The target was a thioredoxin from the Patescibacteria group, a member of a family of small proteins that exchange disulfides through a pair of cysteines.

Target sequence: MSLAVTSSNFSQEVLEFSGYVLVDFWANWCGPCQMLTPVIEEIEKENKVKVVKVDIDKDSQLAQKYNVNSIPTVLIFKNGQLQKNIIGFHSKQEYLSSISST

The binder was a nanobody, numbered here sequentially along its chain.

Starting sequence: QVQLVESGGGLVRPGGSLRLSCAASGSSSIIDIMGWYRQAPGKQRELVARIFIYGETEYADSVKGRFTISRDNAKNAVYLQMNSLKPEDTAVYYCNAVVDGDPFRMYWGQGTQVTVSS

Predicted complex (target, then binder):
Amino acid sequence: MSLAVTSSNFSQEVLEFSGYVLVDFWANWCGPCQMLTPVIEEIEKENKVKVVKVDIDKDSQLAQKYNVNSIPTVLIFKNGQLQKNIIGFHSKQEYLSSISST
Amino acid sequence: QVQLVESGGGLVRPGGSLRLSCAASGSSSIIDIMGWYRQAPGKQRELVARIFIYGETEYADSVKGRFTISRDNAKNAVYLQMNSLKPEDTAVYYCNAVVDGDPFRMYWGQGTQVTVSS
């Protein structure tokens, strides 16, 4: 069960977190976003990364700040610094590979 | 590549009406969702209304019964009829279009100011 994040707690949960954070931008009307949820939750359960979710219907301004114009989009932060921007639905291995290489 | 151009904003008195228009151009893709968001000073951008390609609509609770969204699929245009306007409706209104695909792509207009004031 991934933490929901908005502009109000993004700094605390992502920018001030030591380690990797995957930020999943999604919306209820987005089918591929729904298919990505179990993939991202499996990654979180392996305890190697923190996963947070941004519902763009509840906070579109955060998506604007990070230039998220497509969903699903996963931003990968390491120690508060943006490392990668992964656009579209991808396999678990593709996300894990990005974490390993960053 | 979708370009969105809004029009119809302006200054109106409380209780007045405005009609916002937005036309999409530059895309051969089907636009699945068109809608309107608004952002008041110091607040986050919020959904006002959206309309799906086959006519289903969603409205923010604050505008239900006062605003009506419609679209013209032949023109790739979306409209927002705003009646019974209140000072709290004052905001920049942004047109939004969502193109279905992998990924879903979202496009935004430049915004049009709506001011409700005496």
């Amino acid at each position: 069960m991934s933490l929901a994040v908005t502009s109000s707690n993004f700094s605390q949960e992502v920018l001030e977190f030591s380690g990797y954070v995957l930020v999943d931008f999604w919306a209820n009307w987005c089918g591929p976003c729904q298919m990505l949820t179990p993939v991202i939750e499996e990654i979180e359960k392996e305890n190697k990364v923190k996963v947070v979710k941004v519902d763009i219907d509840k906070d579109s301004q955060l998506a604007q700040k990070y230039n998220v114009n497509s969903i699903p989009t996963v931003l990968i932060f390491k120690n508060g610094q943006l490392q990668k921007n992964i656009i579209g639905f991808h396999s678990k291995q593709e996300y894990l590979s990005s974490i390993s290489s960053t | 590549q979708v370009q969105l151009v809004e029009s119809g904003g302006g200054l109106v008195r409380p209780g007045g009406s405005l009609r916002l228009s937005c036309a999409a151009s530059g895309s051969s893709s089907i636009i699945d969702i068109m809608g309107w968001y608004r952002q008041a000073p110091g607040k986050q951008r919020e959904l006002v209304a959206r309309i799906f390609i086959y006519g289903e609509t969603e409205y923010a609770d604050s505008v239900k019964g006062r605003f009506t969204i419609s679209r013209d699929n032949a023109k790739n245009a979306v409209y927002l009829q705003m009646n019974s306007l209140k000072p709290e409706d004052t905001a920049v209104y942004y047109c939004n279009a969502v193109v279905d695909g992998d990924p879903f792509r979202m496009y935004w207009g430049q915004g049009t100011q709506v001011t409700v004031s005496s």

The site lay around the target's Trp29, Cys30 and Pro32, and extended to the neighbouring loops bearing Ile56, Asp57 and Asn69 to Ile71, and to Ile87 on a strand. From the binder's CDR3, Pro103, Phe104 and Met106 lay across this surface, while Ile33 of CDR1 and Val98 of CDR3 leaned on the target's Trp29. Binder Arg50 formed a salt bridge with target Asp57, and binder Gln44 a hydrogen bond with target Asp59.

Nothing here was measured: every structure and every effect on binding is a prediction. Each variant was compared with its parent, the best design up to that point.

## Positions 33 and 102

Replacing the binder's Ile33 with Leu and Asp102 with Glu gave a variant predicted to bind far more weakly. Ile33 had rested on the target's Trp29, while Asp102 only grazed Gly88 and Phe89. Both replacements preserved chemistry but altered shape, moving a branch point or lengthening an acid. The variant could not be placed reliably on the target, and neither change could be blamed separately.

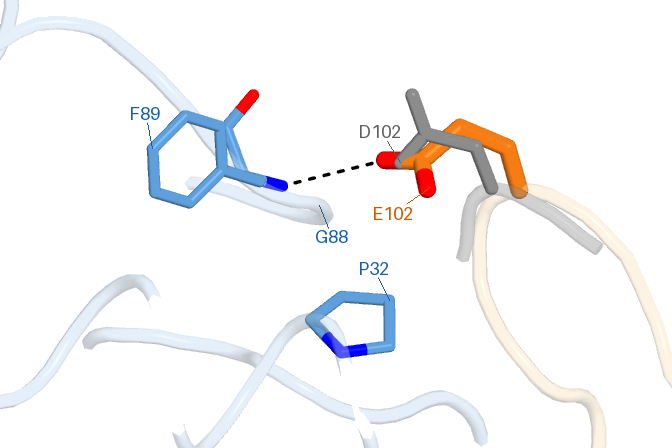
Asp102 to Glu near Pro32, Gly88 and Phe89, with the old side chain gray, the new one orange and the target's residues blue. Each close-up shows one of several predicted models, with close polar atoms joined by dashes; some don't hold up in repeat predictions, and the text doesn't count them.

## Positions 29 and 103

With the binder's Ser29 changed to Gly and Pro103 to Leu, predicted binding was weaker. Position 29, in CDR1, made no lasting contact either way. Leu103 lay against the target's Ser70 and Ile87 as proline had, and binder Trp108 gained a contact with Ser60. The contacts therefore did not explain the decline, though losing a proline and adding a glycine could each have loosened a loop.

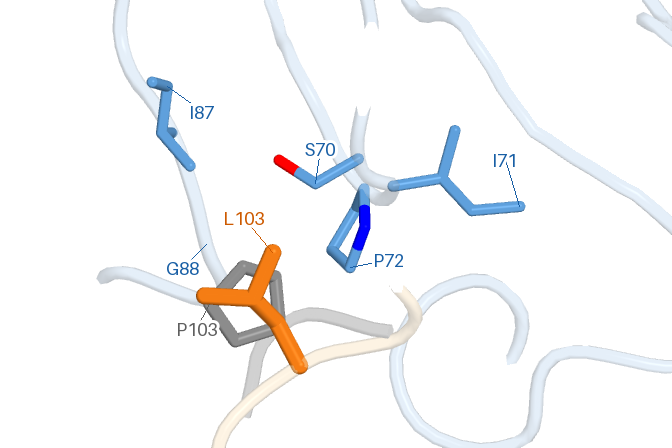
Pro103 to Leu beside the target's Ser70, Ile71, Pro72, Ile87 and Gly88.

## Position 54

Tyr54 to Asp, in the binder's CDR2, left predicted binding about the same. Neither residue engaged the target, which probably explains why so drastic a chemical change was tolerated. Elsewhere, binder Gln44, Phe52 and Trp108 settled against the target's Asp59, Trp29 and Ser60 respectively, to no net benefit. The parent was kept.

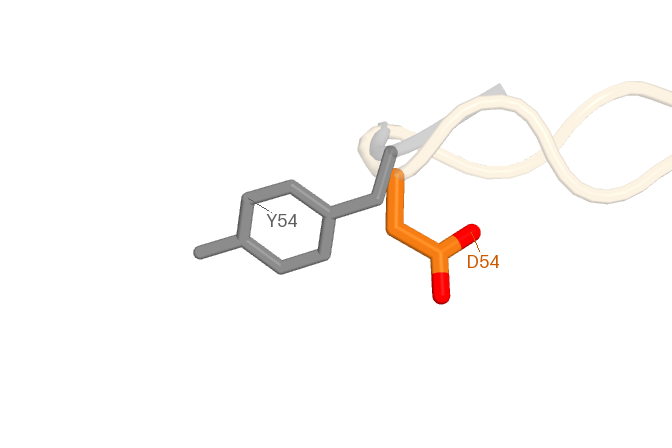
Tyr54 to Asp, with no target residue near enough to be drawn.

## Position 106

The variant with binder Met106 replaced by Leu was predicted to bind about as tightly as the parent. Methionine had reached the target's Trp29, Ile56, Asn69 and Ser70. The shorter leucine retained Ile56, Asn69 and the main-chain hydrogen bond to Asn69, but gave up Trp29 and Ser70. Binder Arg50 now touched Trp29, and Trp108 touched Ser60. Another hydrophobic residue could apparently serve here, but leucine was not carried forward.

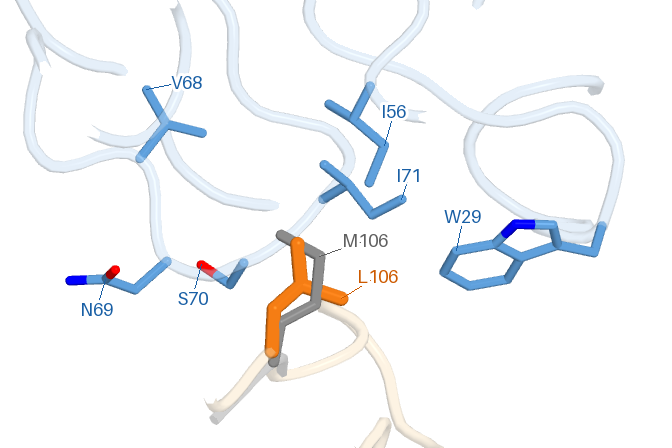
Met106 to Leu among the target's Trp29, Ile56 and Val68 to Ile71.

## Positions 101 and 104

Gly101 to Arg together with Phe104 to Asn, both in CDR3, was predicted to weaken binding greatly. The binder's Phe104 had covered the target's Trp29, Cys30 and Pro32 while its backbone hydrogen-bonded to Ile71; Gly101 had just brushed Pro32. No dependable complex emerged. A small amide seemed a poor substitute on that nonpolar patch, although the bulky arginine may also have interfered.

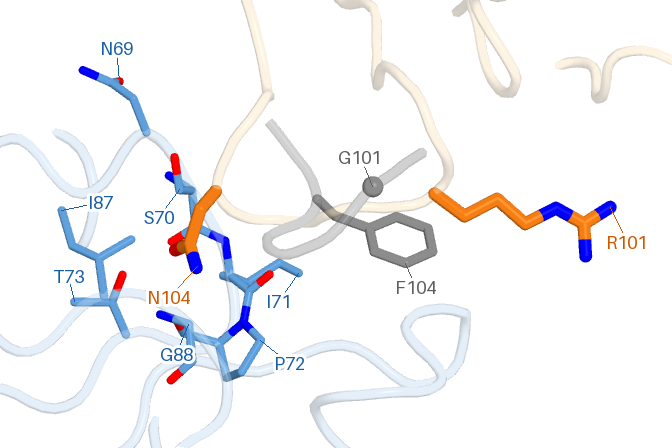
Phe104 to Asn and Gly101 to Arg, laid onto the parent's pose, with target residues including Asn69 to Pro72, Ile87 and Gly88.

## Positions 102 and 103

A variant carrying Asp102 to Leu and Pro103 to Gly was predicted to bind more weakly. The binder lost a polar group near the target's Gly88 and Phe89, along with the ring that had sat on Ser70 and Ile87. Its placement became uncertain. Glycine may have made the loop too mobile, but the two effects could not be separated.

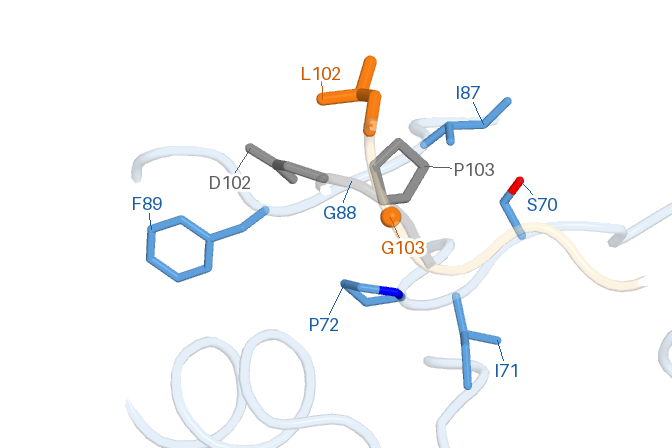
Pro103 to Gly and Asp102 to Leu near the target's Ser70 to Pro72 and Ile87 to Phe89.

## Positions 53 and 104

When the binder's Ile53 became Leu and Phe104 became Ser, predicted binding fell steeply. Ile53, in CDR2, had no regular partner on the target, whereas Phe104 had lain over Trp29, Cys30 and Pro32. The model found no convincing arrangement, and the missing aromatic ring was the likelier cause.

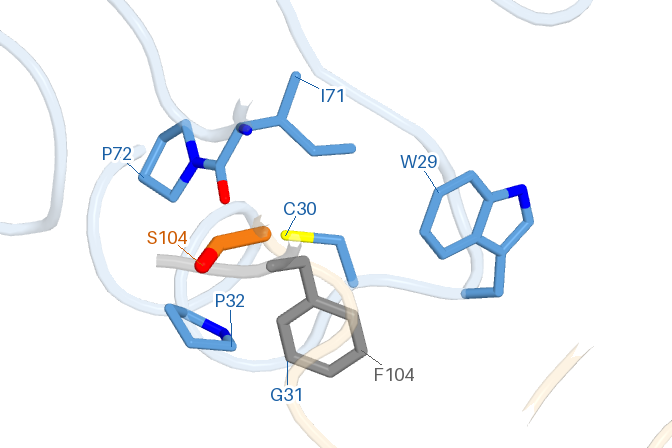
Phe104 to Ser, laid onto the parent's pose, beside the target's Trp29 to Pro32, Ile71 and Pro72.

## Positions 103 and 104

Changing binder Pro103 to Asp and Phe104 to His yielded weaker predicted binding. The old pair had spanned the target from Ile87 to Trp29; the new pair had no well-defined position. Histidine kept a flat ring, but a smaller and more polar one, and aspartate put a charge where proline had met Ile87. Either could have been costly on a largely nonpolar surface.

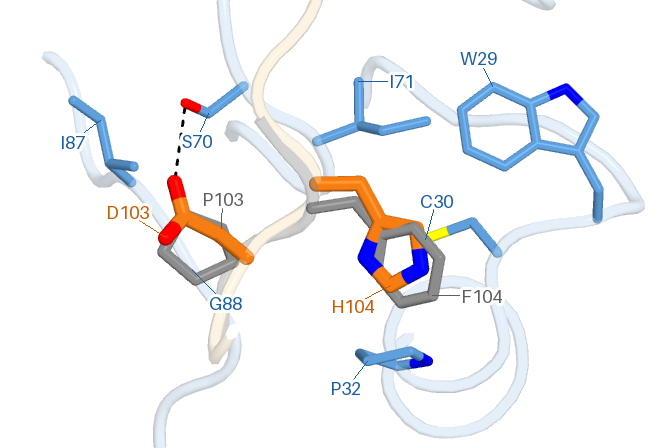
Phe104 to His and Pro103 to Asp near the target's Trp29, Cys30, Pro32, Ser70, Ile71 and Ile87.

## Position 104

Phe104 to Ser, as the binder's only replacement, was predicted to bind far more weakly. Again the complex was unresolved, so this change sufficed without Ile53 to Leu. Serine could in principle make the same backbone hydrogen bond to the target's Ile71, which suggested that the ring's burial against Trp29, Cys30 and Pro32 was what held the loop there.

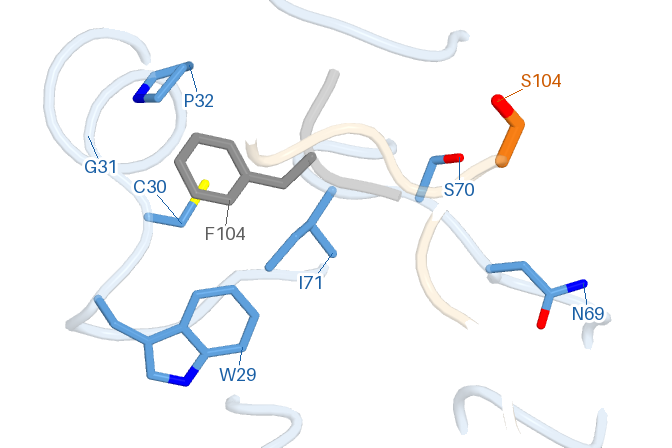
Phe104 to Ser, superimposed on the parent's pose, by the target's Trp29 to Pro32 and Asn69 to Ile71.

## Positions 50 and 106

Replacing binder Arg50 with Val and Met106 with Phe produced a large drop in predicted binding. Valine could not reproduce the salt bridge to the target's Asp57, and phenylalanine brought a rigid ring to the space between Trp29, Ile56 and Asn69. With no trustworthy structure, this variant alone could not distinguish a lost charge from a poor fit.

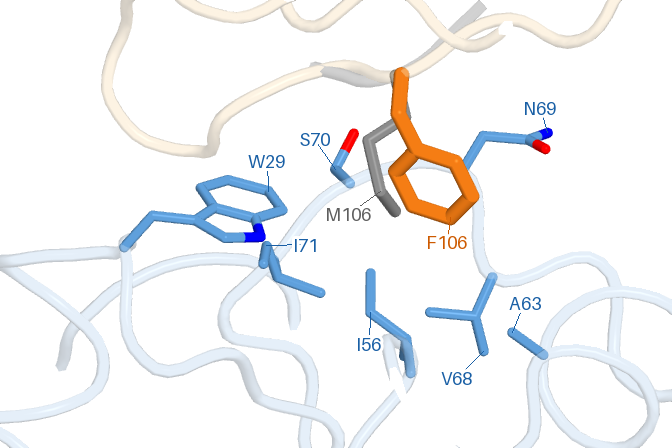
Met106 to Phe near the target's Trp29, Ile56, Ala63 and Val68 to Ile71.

## Positions 104 and 106

The combination of Phe104 to Ala and Met106 to Lys was predicted to bind much more weakly. Both binder residues had packed against the target's Trp29 and paired their backbones with the Asn69 to Ile71 segment. Alanine removed a ring, lysine introduced a charge near Ile56, and no credible binding mode remained. Given the serine result, the change at 104 may have been enough.

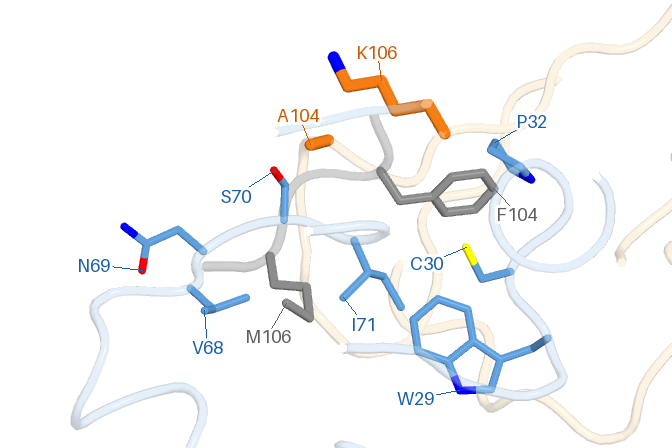
Phe104 to Ala and Met106 to Lys beside the target's Trp29, Cys30, Pro32 and Val68 to Ile71.

## Positions 56 and 106

With binder Glu56 changed to Lys and Met106 to Phe, the variant was predicted to bind more tightly, and it became the parent. Phe106 kept methionine's partners and the backbone bond to Asn69, and also reached the target's Ile71. Binder Phe52 came against Trp29. Position 56, in CDR2, stayed off the target.

Fuller packing was a plausible explanation, though the charge reversal may have contributed. Since Phe106 could be accommodated, the earlier loss now pointed toward Arg50 to Val.

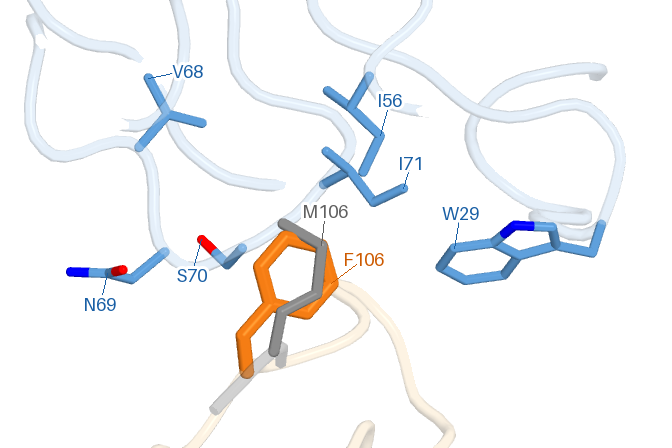
Met106 to Phe among the target's Trp29, Ile56 and Val68 to Ile71.

## Position 102

Asp102 to Asn in the binder tightened predicted binding and was carried forward. In the new parent, Asp102 already lay against the target's Pro32, Gly88 and Phe89 and hydrogen-bonded to the Phe89 backbone. Asparagine retained all of this. The likely advantage was a neutral group of the same size, cheaper to withdraw from water. The longer Glu and nonpolar Leu had appeared only in weaker double variants, consistent with this reading but not proof of it.

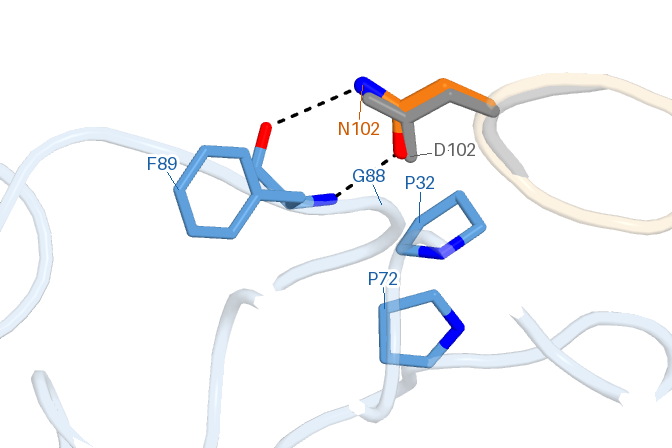
Asp102 to Asn next to the target's Pro32, Pro72, Gly88 and Phe89.

## Position 100

The variant with binder Asp100 replaced by Arg was predicted to bind more tightly and took over as parent. Neither side chain held a persistent contact with the target, so the contacts offered no explanation. Longer-range electrostatics or a shift in CDR3's preferred shape were possibilities.

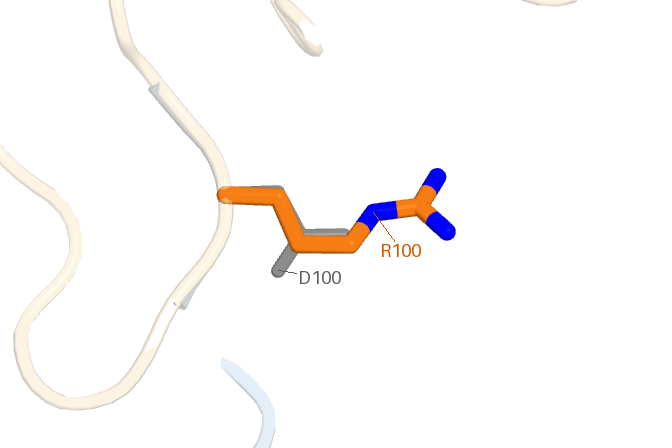
Asp100 to Arg, with no target residue close enough to appear.

## Position 106 again

Changing the binder's Phe106 to Asn made predicted binding far weaker. The backbone hydrogen bond to the target's Asn69 survived, but the packing against Trp29, Ile56, Asn69 and Ile71 disappeared. Backbone pairing was evidently insufficient. Since Met, Leu and Phe had all been accommodated, this position appeared to need substantial hydrophobic bulk.

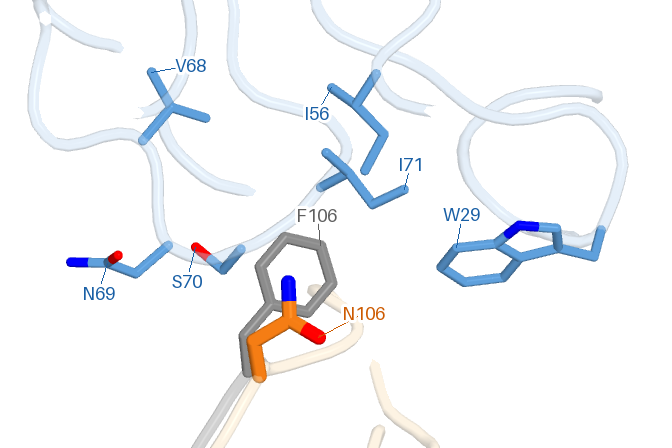
Phe106 to Asn facing the target's Trp29, Ile56 and Val68 to Ile71.

## Positions 32 and 58

Binder Asp32 to Tyr in CDR1, with Glu58 to Asp in CDR2, was predicted to bind more tightly, and both replacements passed into the next parent. Tyr32 made a glancing contact with the target's Trp29 that aspartate had lacked, while position 58 remained out of contact. Extra cover for the tryptophan may have helped, but the contact was marginal and neither replacement was tested alone.

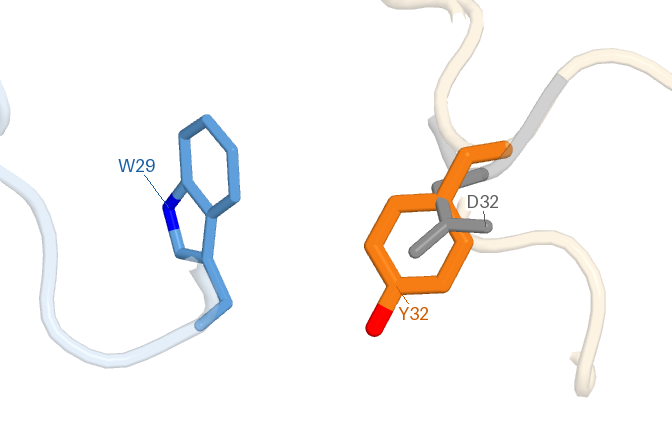
Asp32 to Tyr near the target's Trp29.

## Positions 33 and 101

Ile33 to Leu and Gly101 to Val gave a binder predicted to bind far more weakly. Leu33 still rested on the target's Trp29, but Val101 lost glycine's light touch on Pro32. Next door, binder Asn102 lost its packing on Gly88 and Phe89 and its hydrogen bond to the Phe89 backbone.

Branched valine may have been unable to adopt glycine's backbone angles, displacing the loop. However, Leu33 had also featured in an earlier large loss and could not be cleared.

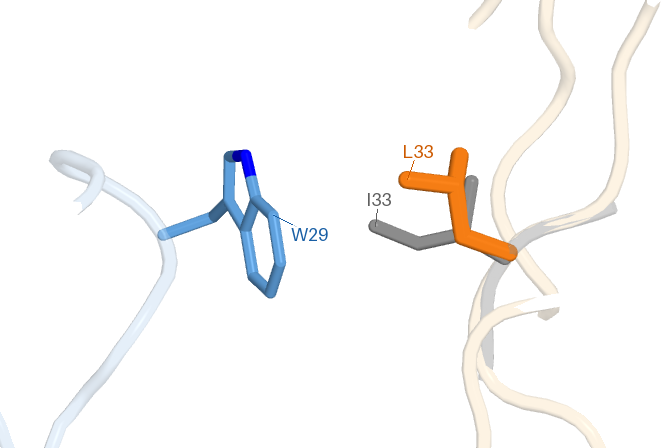
Ile33 to Leu against the target's Trp29.

## Position 105

Arg105 to Thr left the binder's predicted affinity essentially unchanged, and the parent was retained. Both residues only skimmed the target's Asn69 and Ser70. Although flanked by the closely packed phenylalanines, this side chain seemed to contribute little through either length or charge.

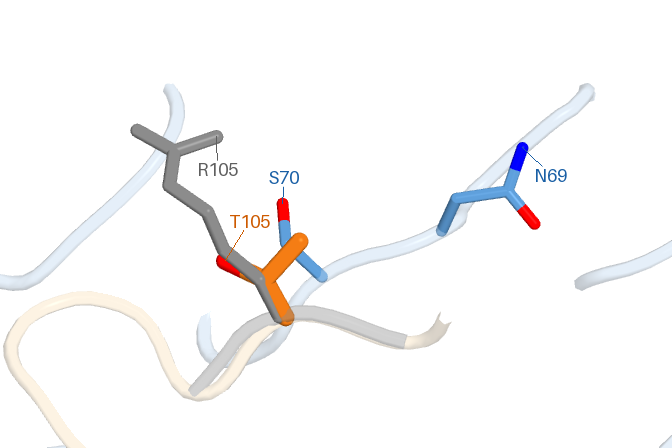
Arg105 to Thr beside the target's Asn69 and Ser70.

## The resulting design and the target's preferences

The best design carried Asp32 to Tyr, Glu56 to Lys, Glu58 to Asp, Asp100 to Arg, Asp102 to Asn and Met106 to Phe. It was predicted to bind far more tightly than the starting nanobody, with a confidently modelled interface.

Final sequence: QVQLVESGGGLVRPGGSLRLSCAASGSSSIIYIMGWYRQAPGKQRELVARIFIYGKTDYADSVKGRFTISRDNAKNAVYLQMNSLKPEDTAVYYCNAVVRGNPFRFYWGQGTQVTVSS

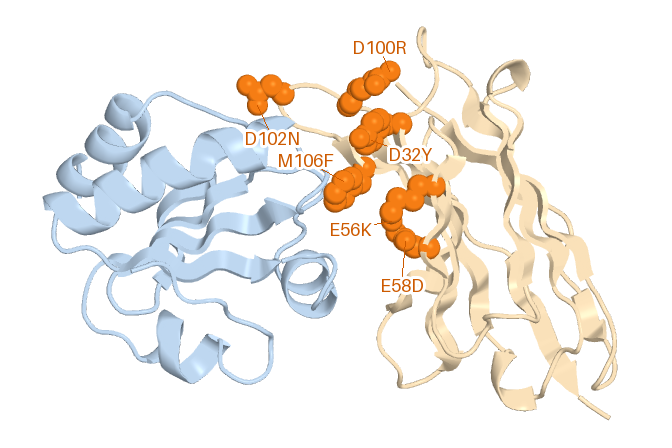
The whole final complex, with the target pale blue, the binder pale orange and the side chains that differ from the start as orange spheres.

The predictions favored a CDR3 that paired its backbone with the target's Asn69 and Ile71 while burying large hydrophobic side chains beside Trp29. Binder position 104 was best left as phenylalanine, over Trp29, Cys30 and Pro32. Position 106 needed nonpolar bulk against Ile56, with phenylalanine in the best design. Neutral Asn102 suited the Phe89 backbone, and Arg100 was preferred to aspartate for reasons the contacts did not reveal.

Around this core, binder Ile33, Phe52 and Val98 enclosed Trp29, and Arg50 paired with Asp57. From the framework, Gln44 and Arg45 rested on the target's Gln61 and Gln64, and Trp108 hydrogen-bonded to Asn69. Binder positions 54 and 105 tolerated the replacements tried.

The clearest thing to avoid was a small polar residue at 104 or 106. On less direct evidence, from paired replacements, the predictions also favored keeping Ile33, the Arg50 salt bridge, and the loop-shaping Gly101 and Pro103.